The target is a transcriptional repressor.

Target sequence: MQDVGDRLRAQGRRMTPQRQRVLDAVSRAGHVTPEQVVELVAADGGARLAASTVYRALEALESLGVVTHTHLDHKAPSYHLADHATHIHLVCRVCGRVDECPRELAETFVGNVLGARGFVADMTHMAVHGECAQCSR

Starting minibinder sequence: HGFIIARDMPPRALAAFIEIHRRALARMRANIDGAERPLKLAMWQINGVYDDDVEDKDGENAGLRRELKALIRRYDRFFERVLARKRARQ

Computed backbone of the complex, before any changes:
Amino acid sequence: MQDVGDRLRAQGRRMTPQRQRVLDAVSRAGHVTPEQVVELVAADGGARLAASTVYRALEALESLGVVTHTHLDHKAPSYHLADHATHIHLVCRVCGRVDECPRELAETFVGNVLGARGFVADMTHMAVHGECAQCSR
Amino acid sequence: HGFIIARDMPPRALAAFIEIHRRALARMRANIDGAERPLKLAMWQINGVYDDDVEDKDGENAGLRRELKALIRRYDRFFERVLARKRARQ
């Protein structure tokens, strides 16, 4: 199985130390904006990265399918690992906020659907639309 | 994401793109307290177009790509000012 560096080289790109630091930050945080990555990388013991370096690293990693983004209320993307185990998205239909939550929260529901209807739900792409705590008060 | 990169843009379109973002930076510098949101969008757009892994030193857009890189450096410096101001207000 090719590593990320080999996949980048196949596109004429390469895994730089800066790109690895960005990937590590996304992996540790779970769900993160480019601005938050700048701060996380600044705290990782290495030299601070320019904001543009972070943005370009995220684009490069996304072009390989290693990370992906969801648009939030600021029109700027929030990034996470593409096949993260927490693919349950909670979408507020009032304010547009999108949160990710652990797939364990859906396990009872998925089991109930299987038991009642014989339907095998795809937990890797589940989305729940509703109202967040702030909007439902 | 899904951007046509600067190497591949028609020169007239790239020149216009650079000028649009040069003016946007000037507006944000004039109103730094209101700049955070438009700055995030501008940074995403400008860095989606410029791919520093792509060599094009002799290409049709080489001069404009150098101008775009210089503009990106100005955006990076301004981004640091915005972050520093945000931290000072907290």
């Amino acid at each position: 199985m090719q590593d990320v560096g080999d996949r980048l080289r196949a596109q004429g790109r390469r895994m730089t130390p800066q790109r690895q630091r960005v990937l590590d930050a996304v992996s540790r945080a779970g769900h993160v904006t480019p601005e938050q990555v700048v701060e996380l990388v600044a705290a990782d013991g290495g030299a601070r990265l320019a904001a543009s370096t972070v943005y370009r690293a995220l684009e490069a990693l996304e072009s390989l399918g290693v990370v992906t983004h969801t648009h939030l209320d600021h029109k700027a993307p929030s990034y996470h690992l593409a096949d993260h185990a927490t693919h349950i998205h909670l979408v507020c239909r009032v304010c547009g906020r999108v949160d990710e939550c652990p797939r364990e929260l859906a396990e009872t529901f998925v089991g109930n659907v299987l038991g009642a209807r014989g339907f095998v739900a795809d937990m890797t792409h589940m989305a729940v639309h509703g109202e967040c705590a702030q909007c439902s008060r | 994401h899904g951007f046509i990169i600067a190497r591949d843009m028609p020169p007239r379109a790239l020149a216009a793109f650079i000028e649009i973002h040069r003016r946007a930076l000037a507006r944000m510098r004039a109103n730094i307290d209101g700049a955070e949101r438009p700055l995030k969008l501008a940074m995403w757009q400008i860095n989606g177009v410029y791919d520093d892994d792509v060599e094009d030193k002799d290409g049709e857009n080489a001069g404009l790509r150098r101008e775009l890189k210089a503009l990106i450096r100005r955006y990076d410096r301004f981004f640091e000012r915005v972050l520093a101001r945000k931290r000072a207000r907290q």

Every structure and binding effect described here is a computed prediction, with nothing measured experimentally.

## Arg37Asn

Q: Arg37, in the binder's second helix, grazes target Asp73 and His74. Does Arg37Asn improve predicted binding?

A: No, it makes it worse, so the starting design remains the baseline. The mutant cannot be placed reliably on the target, and such faint contacts do not explain the loss.

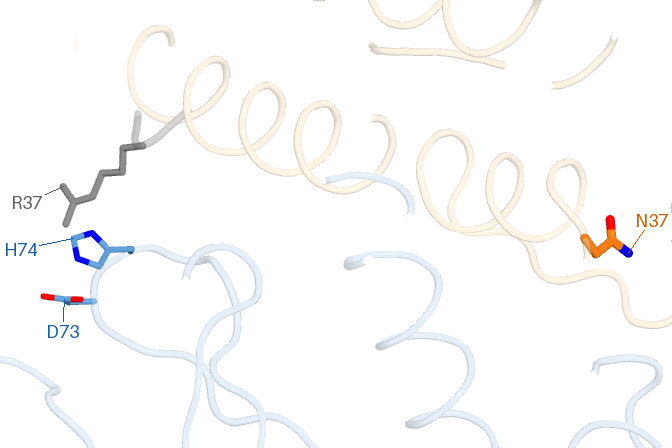
Arg37Asn overlaid on the baseline pose, with the old side chain gray, the new one orange, and target Asp73 and His74 blue. The close-ups each come from a single predicted structure, whose polar contacts are dashed; the description keeps to bonds found in a majority of the models.

## Asn47Thr

Q: Binder Asn47, in the second helix, rests against target Ser52, Tyr55 and Arg56, hydrogen bonding to the arginine. How does Asn47Thr stack up against the baseline?

A: Predicted binding is roughly level, and Asn47 stays. Threonine keeps the packing on target Ser52 and Tyr55 but loses Arg56, suggesting that this hydrogen bond adds little.

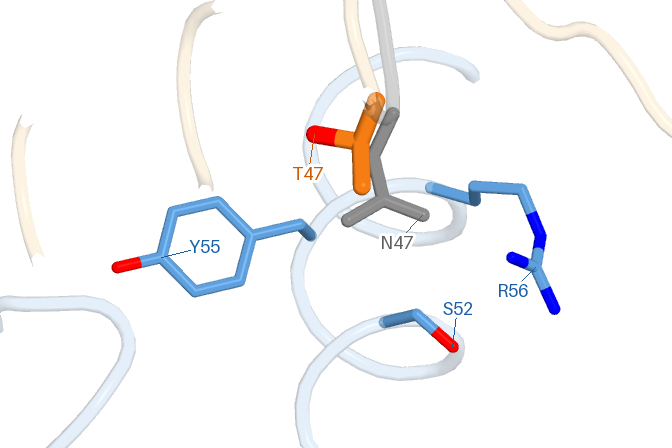
Asn47Thr beside target Ser52, Tyr55 and Arg56.

## Asp76Thr

Q: Binder Asp76, in the third helix, sits against target Ser52 and hydrogen bonds to both its backbone and its side chain. Does predicted binding go down after Asp76Thr?

A: Yes, it goes down, and Asp76 stays. No dependable pose emerges. Threonine's single hydroxyl probably cannot replace a carboxylate that accepts two hydrogen bonds.

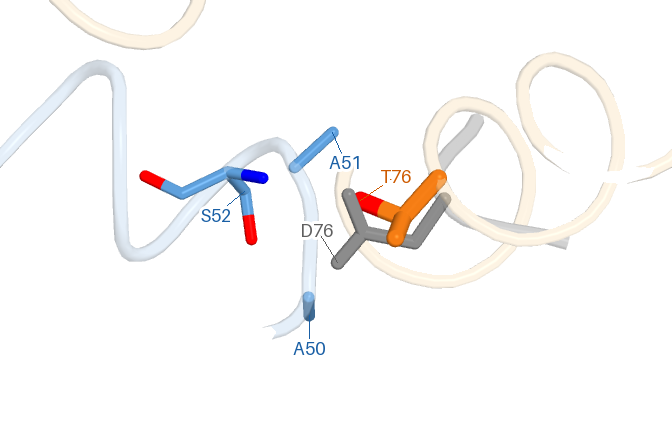
Asp76Thr overlaid on the baseline pose near target Ala50, Ala51 and Ser52.

## Trp44Tyr

Q: Binder Trp44, in the second helix, lies against target Tyr55, His71 and Pro77. Is Trp44Tyr bad news for predicted binding?

A: Yes, it is, so tryptophan remains. The mutant's placement is uncertain, but the smaller ring plausibly covers less of this patch, even though it is still aromatic.

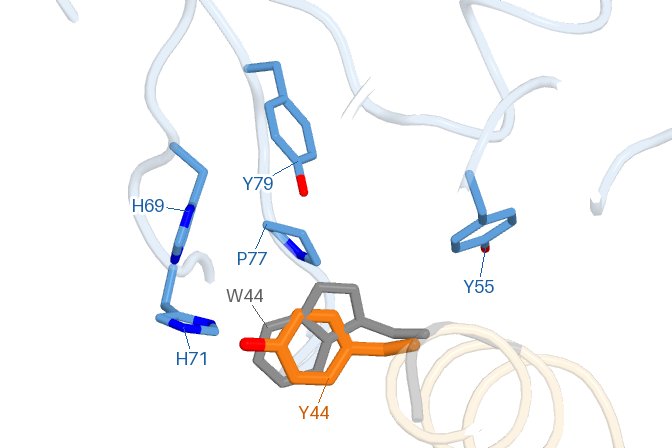
Trp44Tyr overlaid on the baseline pose near target Tyr55, His71 and Pro77.

## Lys40Asn

Q: Binder Lys40, in the second helix, contacts target Glu35 and Ala76. Does Lys40Asn retain, exceed or fall short of the baseline's predicted binding?

A: It exceeds it by a wide margin and becomes the baseline. Asn40 hydrogen bonds to target Glu35 and Tyr55. In this setting, the short amide may be better positioned for these partners than the long, flexible lysine.

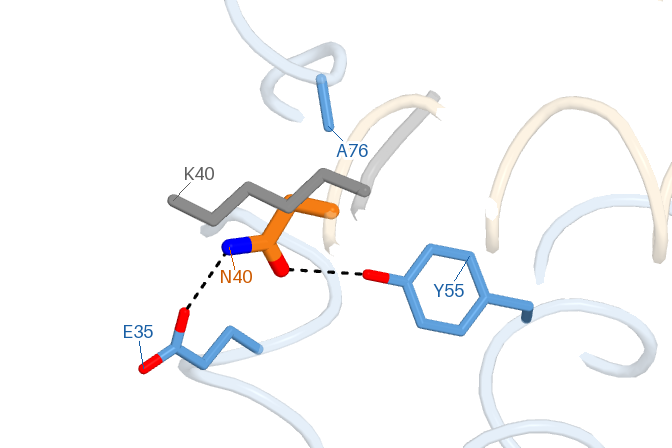
Lys40Asn with target Glu35, Tyr55 and Ala76.

## His1Tyr/Ile72Asp/Lys86Asn/Arg87Trp

Q: The binder's terminal His1 brushes target Glu59 and Glu62. In its third helix, Ile72 skims target Ser52 and Arg56, Lys86 forms a salt bridge with target Glu35, and Arg87 lies near the like-charged target Arg48. Is His1Tyr/Ile72Asp/Lys86Asn/Arg87Trp predicted to bind worse than the baseline?

A: Yes, far worse, and all four mutations are dropped. There is no trustworthy pose. Losing the salt bridge could contribute, but no single mutation can be blamed.

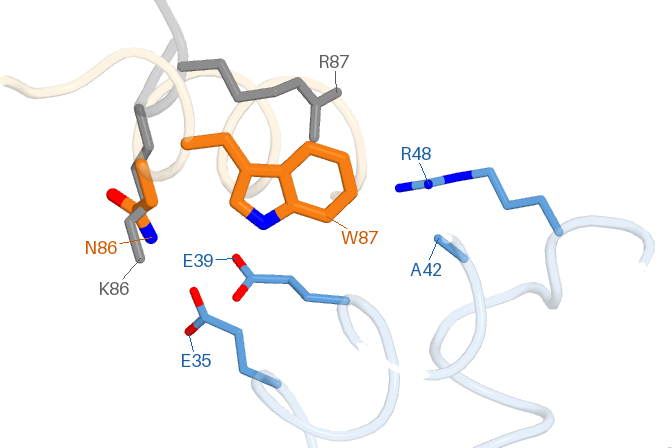
Arg87Trp and Lys86Asn overlaid on the baseline pose near target Glu35, Glu39 and Arg48.

## Asp76Phe

Q: Binder Asp76 still makes its hydrogen bonds to target Ser52. Does Asp76Phe improve predicted binding?

A: No, it makes it much worse, and the baseline stands. The mutant finds no convincing placement. Phenylalanine's side chain cannot make those bonds, and its bulk may also crowd the target helix.

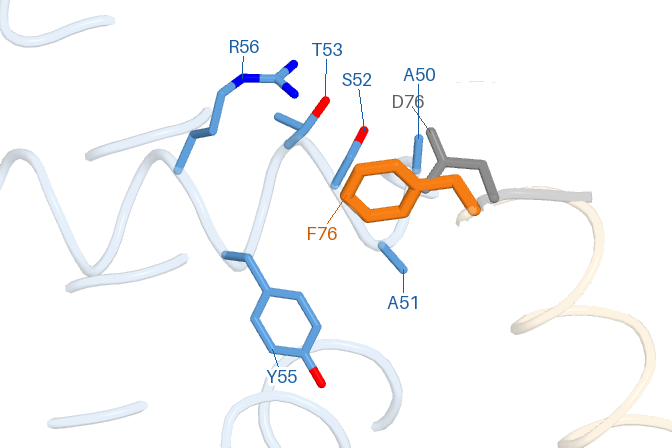
Asp76Phe overlaid on the baseline pose near target Ala51, Ser52 and Thr53.

## Met43Gln

Q: Binder Met43, in the second helix, nestles against target Ala51, Ser52 and Tyr55. How does Met43Gln compare with the baseline?

A: It falls far behind in predicted binding and is discarded. Gln43 keeps only target Tyr55. Elsewhere, binder Asn40 gains a backbone hydrogen bond to that tyrosine and binder Leu83 meets target Glu39, without making up the difference. A polar amide probably suits this patch less well than hydrophobic methionine.

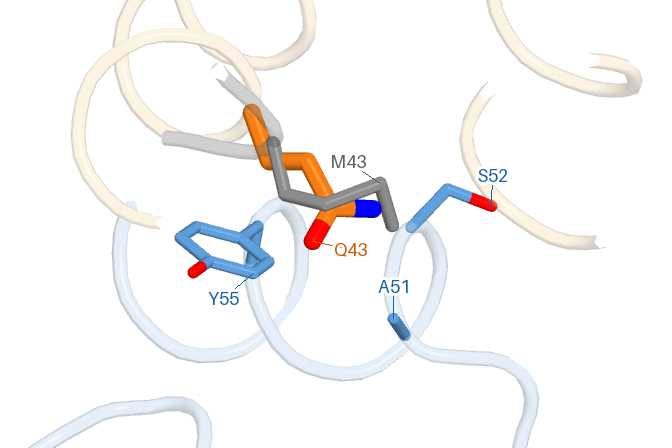
Met43Gln beside target Ala51, Ser52 and Tyr55.

## Phe79Tyr

Q: Binder Phe79, in the third helix, touches target Glu35, Val38, Ala51 and Tyr55. Does predicted binding drop after Phe79Tyr?

A: No, it rises, and this mutant becomes the baseline. The new ring keeps target Val38 and Ala51, while binder Trp44 gains target His69. Binder Asn40 loses its hydrogen bond to target Tyr55, and binder Lys86 its salt bridge to target Glu35. Binder Glu36 also no longer sits close to that glutamate. Reduced repulsion may help, but these mixed changes offer no clear explanation.

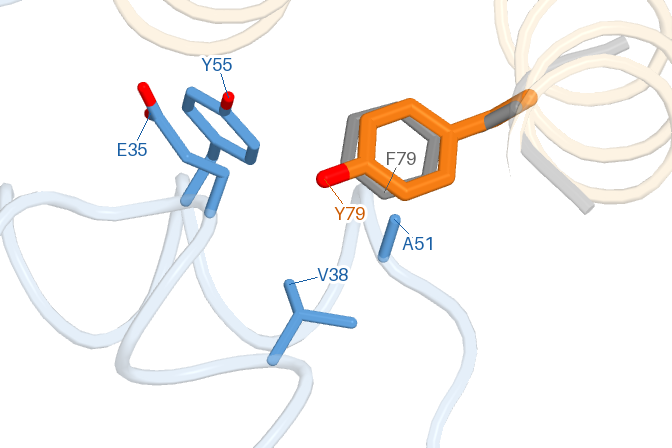
Phe79Tyr with target Glu35, Val38, Ala51 and Tyr55.

## Tyr79Ile

Q: Binder Tyr79 now leans on target Val38 and Ala51. Does Tyr79Ile spell trouble for predicted binding?

A: Yes, the loss is large, and tyrosine stays. No reliable complex is modelled. Since phenylalanine and tyrosine both fit here, a flat ring probably reaches surface that the shorter, branched isoleucine cannot.

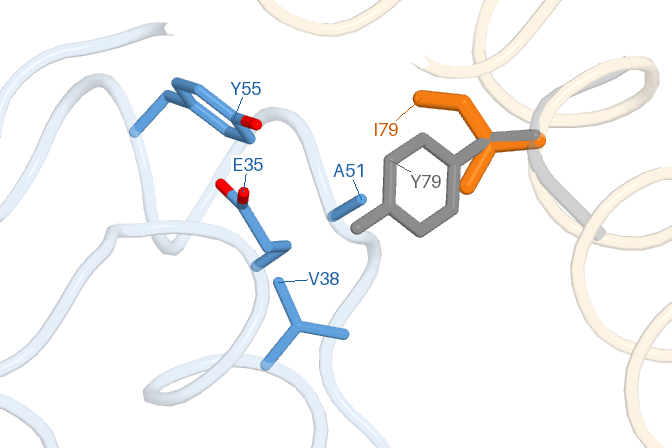
Tyr79Ile overlaid on the baseline pose near target Glu35, Val38, Ala51 and Tyr55.

## Asp76Thr in a different background

Q: With Asn40 and Tyr79 in the binder, its Asp76 still hydrogen bonds to target Ser52. Does Asp76Thr now match, exceed or fall short of the baseline?

A: Predicted binding falls far short, again without a dependable pose, so Asp76 stays. A loss in both backgrounds suggests that the preference for aspartate comes from its own local bonds.

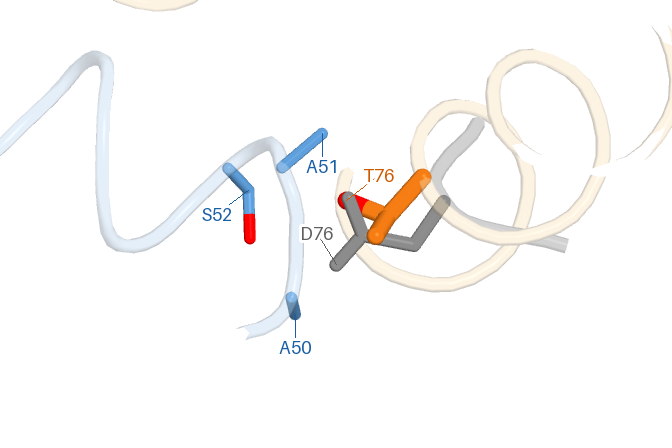
Asp76Thr overlaid on the current baseline pose beside target Ala50, Ala51 and Ser52.

## Ile72Gln

Q: Binder Ile72 makes only glancing contact with target Ser52 and Arg56. Is Ile72Gln expected to bind worse than the baseline?

A: Yes, much worse, and isoleucine is kept. The mutant's pose is uncertain, and the light contacts do not explain the drop. Isoleucine might instead support the binder's own helix packing.

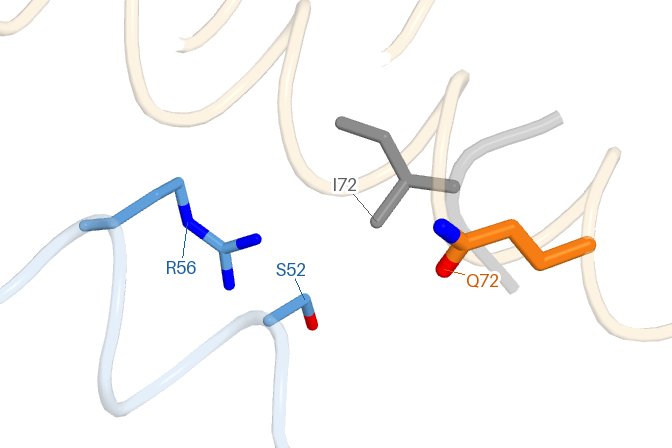
Ile72Gln overlaid on the baseline pose near target Ser52 and Arg56.

## His1Ser/Arg37Glu/Asn40Lys/Leu83Met

Q: Binder His1, Arg37 and third-helix Leu83 graze target Glu59, Lys75 and Glu39, respectively, while binder Asn40 contacts and hydrogen bonds to target Glu35. Does His1Ser/Arg37Glu/Asn40Lys/Leu83Met improve predicted binding?

A: Yes, and all four mutations enter the baseline. Ser1 hydrogen bonds to target Glu59, Glu37 rests against target Lys75, and Met83 brushes target Glu35. The restored Lys40 contacts target Glu35 and makes a backbone hydrogen bond to target Tyr55. Binder Tyr79 also reaches that glutamate, while binder Arg87 approaches the like-charged target Arg48.

An acid beside target Lys75 plausibly helps, but no mutation is isolated. Lysine's return despite asparagine's earlier advantage may mean that position 40 depends on context, or that the other mutations outweigh a cost.

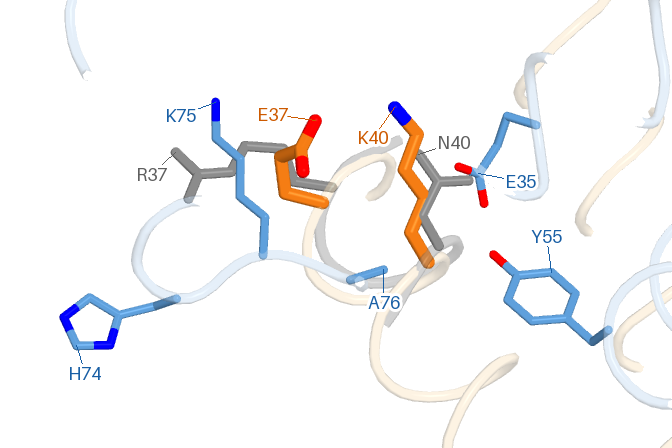
Asn40Lys and Arg37Glu with target Glu35, Tyr55 and Lys75.

## Lys40Leu

Q: Binder Lys40 lies against target Glu35 and has a backbone hydrogen bond to target Tyr55. Where does Lys40Leu stand against the baseline?

A: It is roughly level in predicted binding, and lysine remains. Leucine keeps the packing, although the hydrogen bond disappears, as does binder Glu37's packing against target Lys75. A positive charge therefore seems unnecessary at position 40.

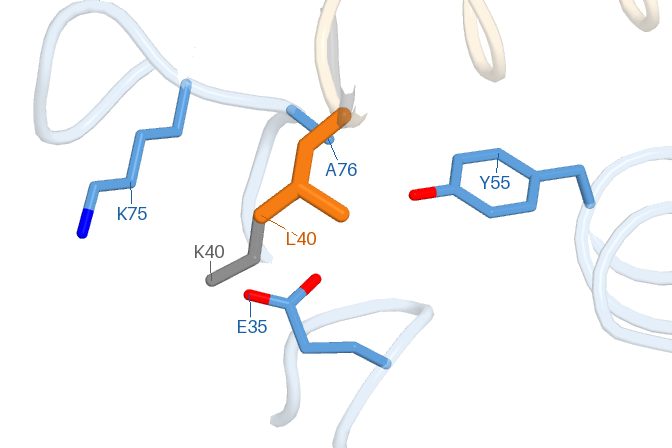
Lys40Leu with target Glu35, Tyr55, Lys75 and Ala76.

## Met43Arg

Q: Binder Met43 still covers target Ala51, Ser52 and Tyr55. Does predicted binding decline after Met43Arg?

A: Yes, steeply, so methionine stays. The mutant has no reliable placement. As with glutamine, the likely problem is a polar group where hydrophobic packing is preferred, now with added charge and bulk.

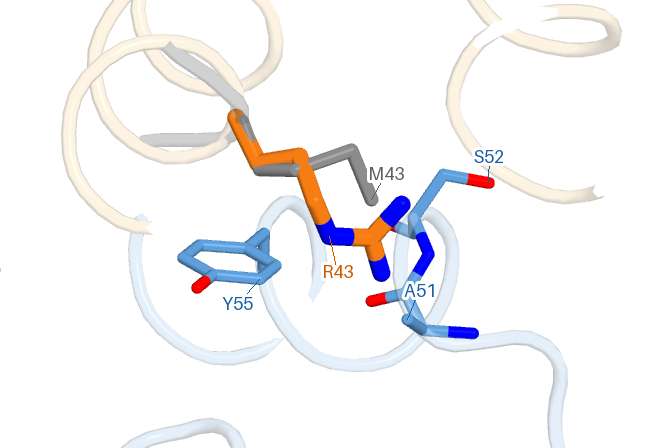
Met43Arg overlaid on the baseline pose near target Ala51, Ser52 and Tyr55.

## Ser1Arg

Q: Ser1, in the binder's terminal loop, hydrogen bonds to target Glu59. Is Ser1Arg bad news for predicted binding?

A: It is neither good nor bad, and serine is kept. Arginine loses the bond and only skims target Glu62, suggesting that this chain end contributes little.

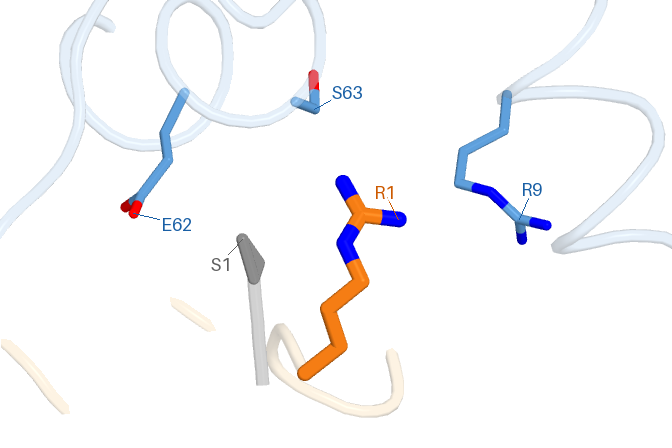
Ser1Arg near target Arg9, Glu62 and Ser63, with the old binder overlaid on the new pose.

## Trp44Asn

Q: Binder Trp44 now lies against target Tyr55, His69, His71 and Pro77, and hydrogen bonds to the target's own Tyr79. Is Trp44Asn predicted to bind worse than the baseline?

A: Yes, worse, and tryptophan stays. Asn44 reaches only target Tyr55. Binder Lys40 loses its backbone hydrogen bond, and binder Tyr79 its packing against target Glu35. That glutamate gains salt bridges with binder Lys40 and Lys86, but also a like-charged neighbour in binder Glu36. Losing the broad indole surface is the likely cause, consistent with the tyrosine result.

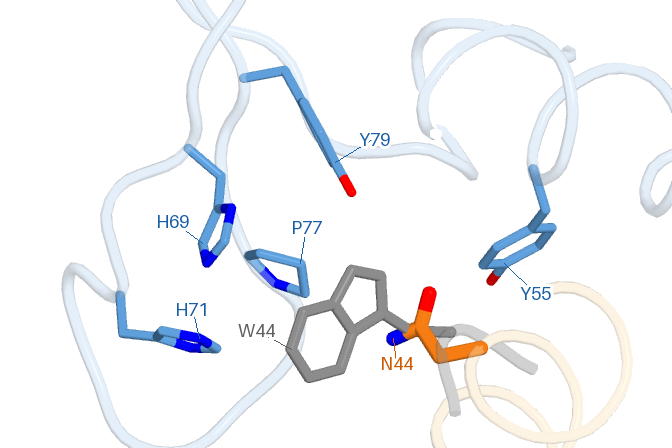
Trp44Asn with target Tyr55, His69, His71, Pro77 and Tyr79.

## What this target wants

The best design overall is the start plus His1Ser/Arg37Glu/Phe79Tyr/Leu83Met. Its interface is confidently modelled, and it is predicted to bind far better than the start.

Final sequence: SGFIIARDMPPRALAAFIEIHRRALARMRANIDGAEEPLKLAMWQINGVYDDDVEDKDGENAGLRRELKALIRRYDRFYERVMARKRARQ

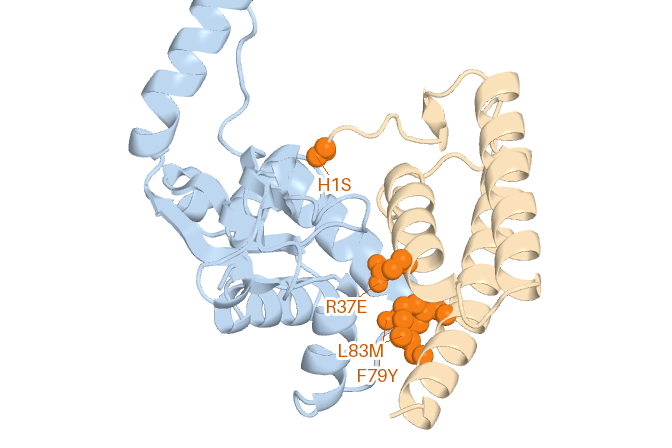
The final complex, with the target pale blue, the binder pale orange and side chains that differ from the start as orange spheres.

The predictions favor an interface carried by four binder positions. Hydrophobic Met43 covers target Ala51, Ser52 and Tyr55, and broad Trp44 spans target Tyr55, His69, His71 and Pro77. Asp76 accepts hydrogen bonds from target Ser52, and an aromatic ring at 79, preferably tyrosine, meets target Glu35 and Ala51.

Around them, binder Asp51, Asp52, Asp53 and Glu80 form modelled salt bridges with target arginines, although no mutant tests their value. Binder positions 1, 40 and 47 tolerate some change, and asparagine at 40 gives a large predicted gain in the starting background. Glutamate at 37 is supported only as part of a group.

The predictions disfavor polar or charged replacements for Met43, smaller side chains at 44, loss of the carboxylate at 76 and loss of the ring at 79. They also disfavor asparagine at 37 and glutamine at 72, so a residue that hardly meets the target is not necessarily free to change.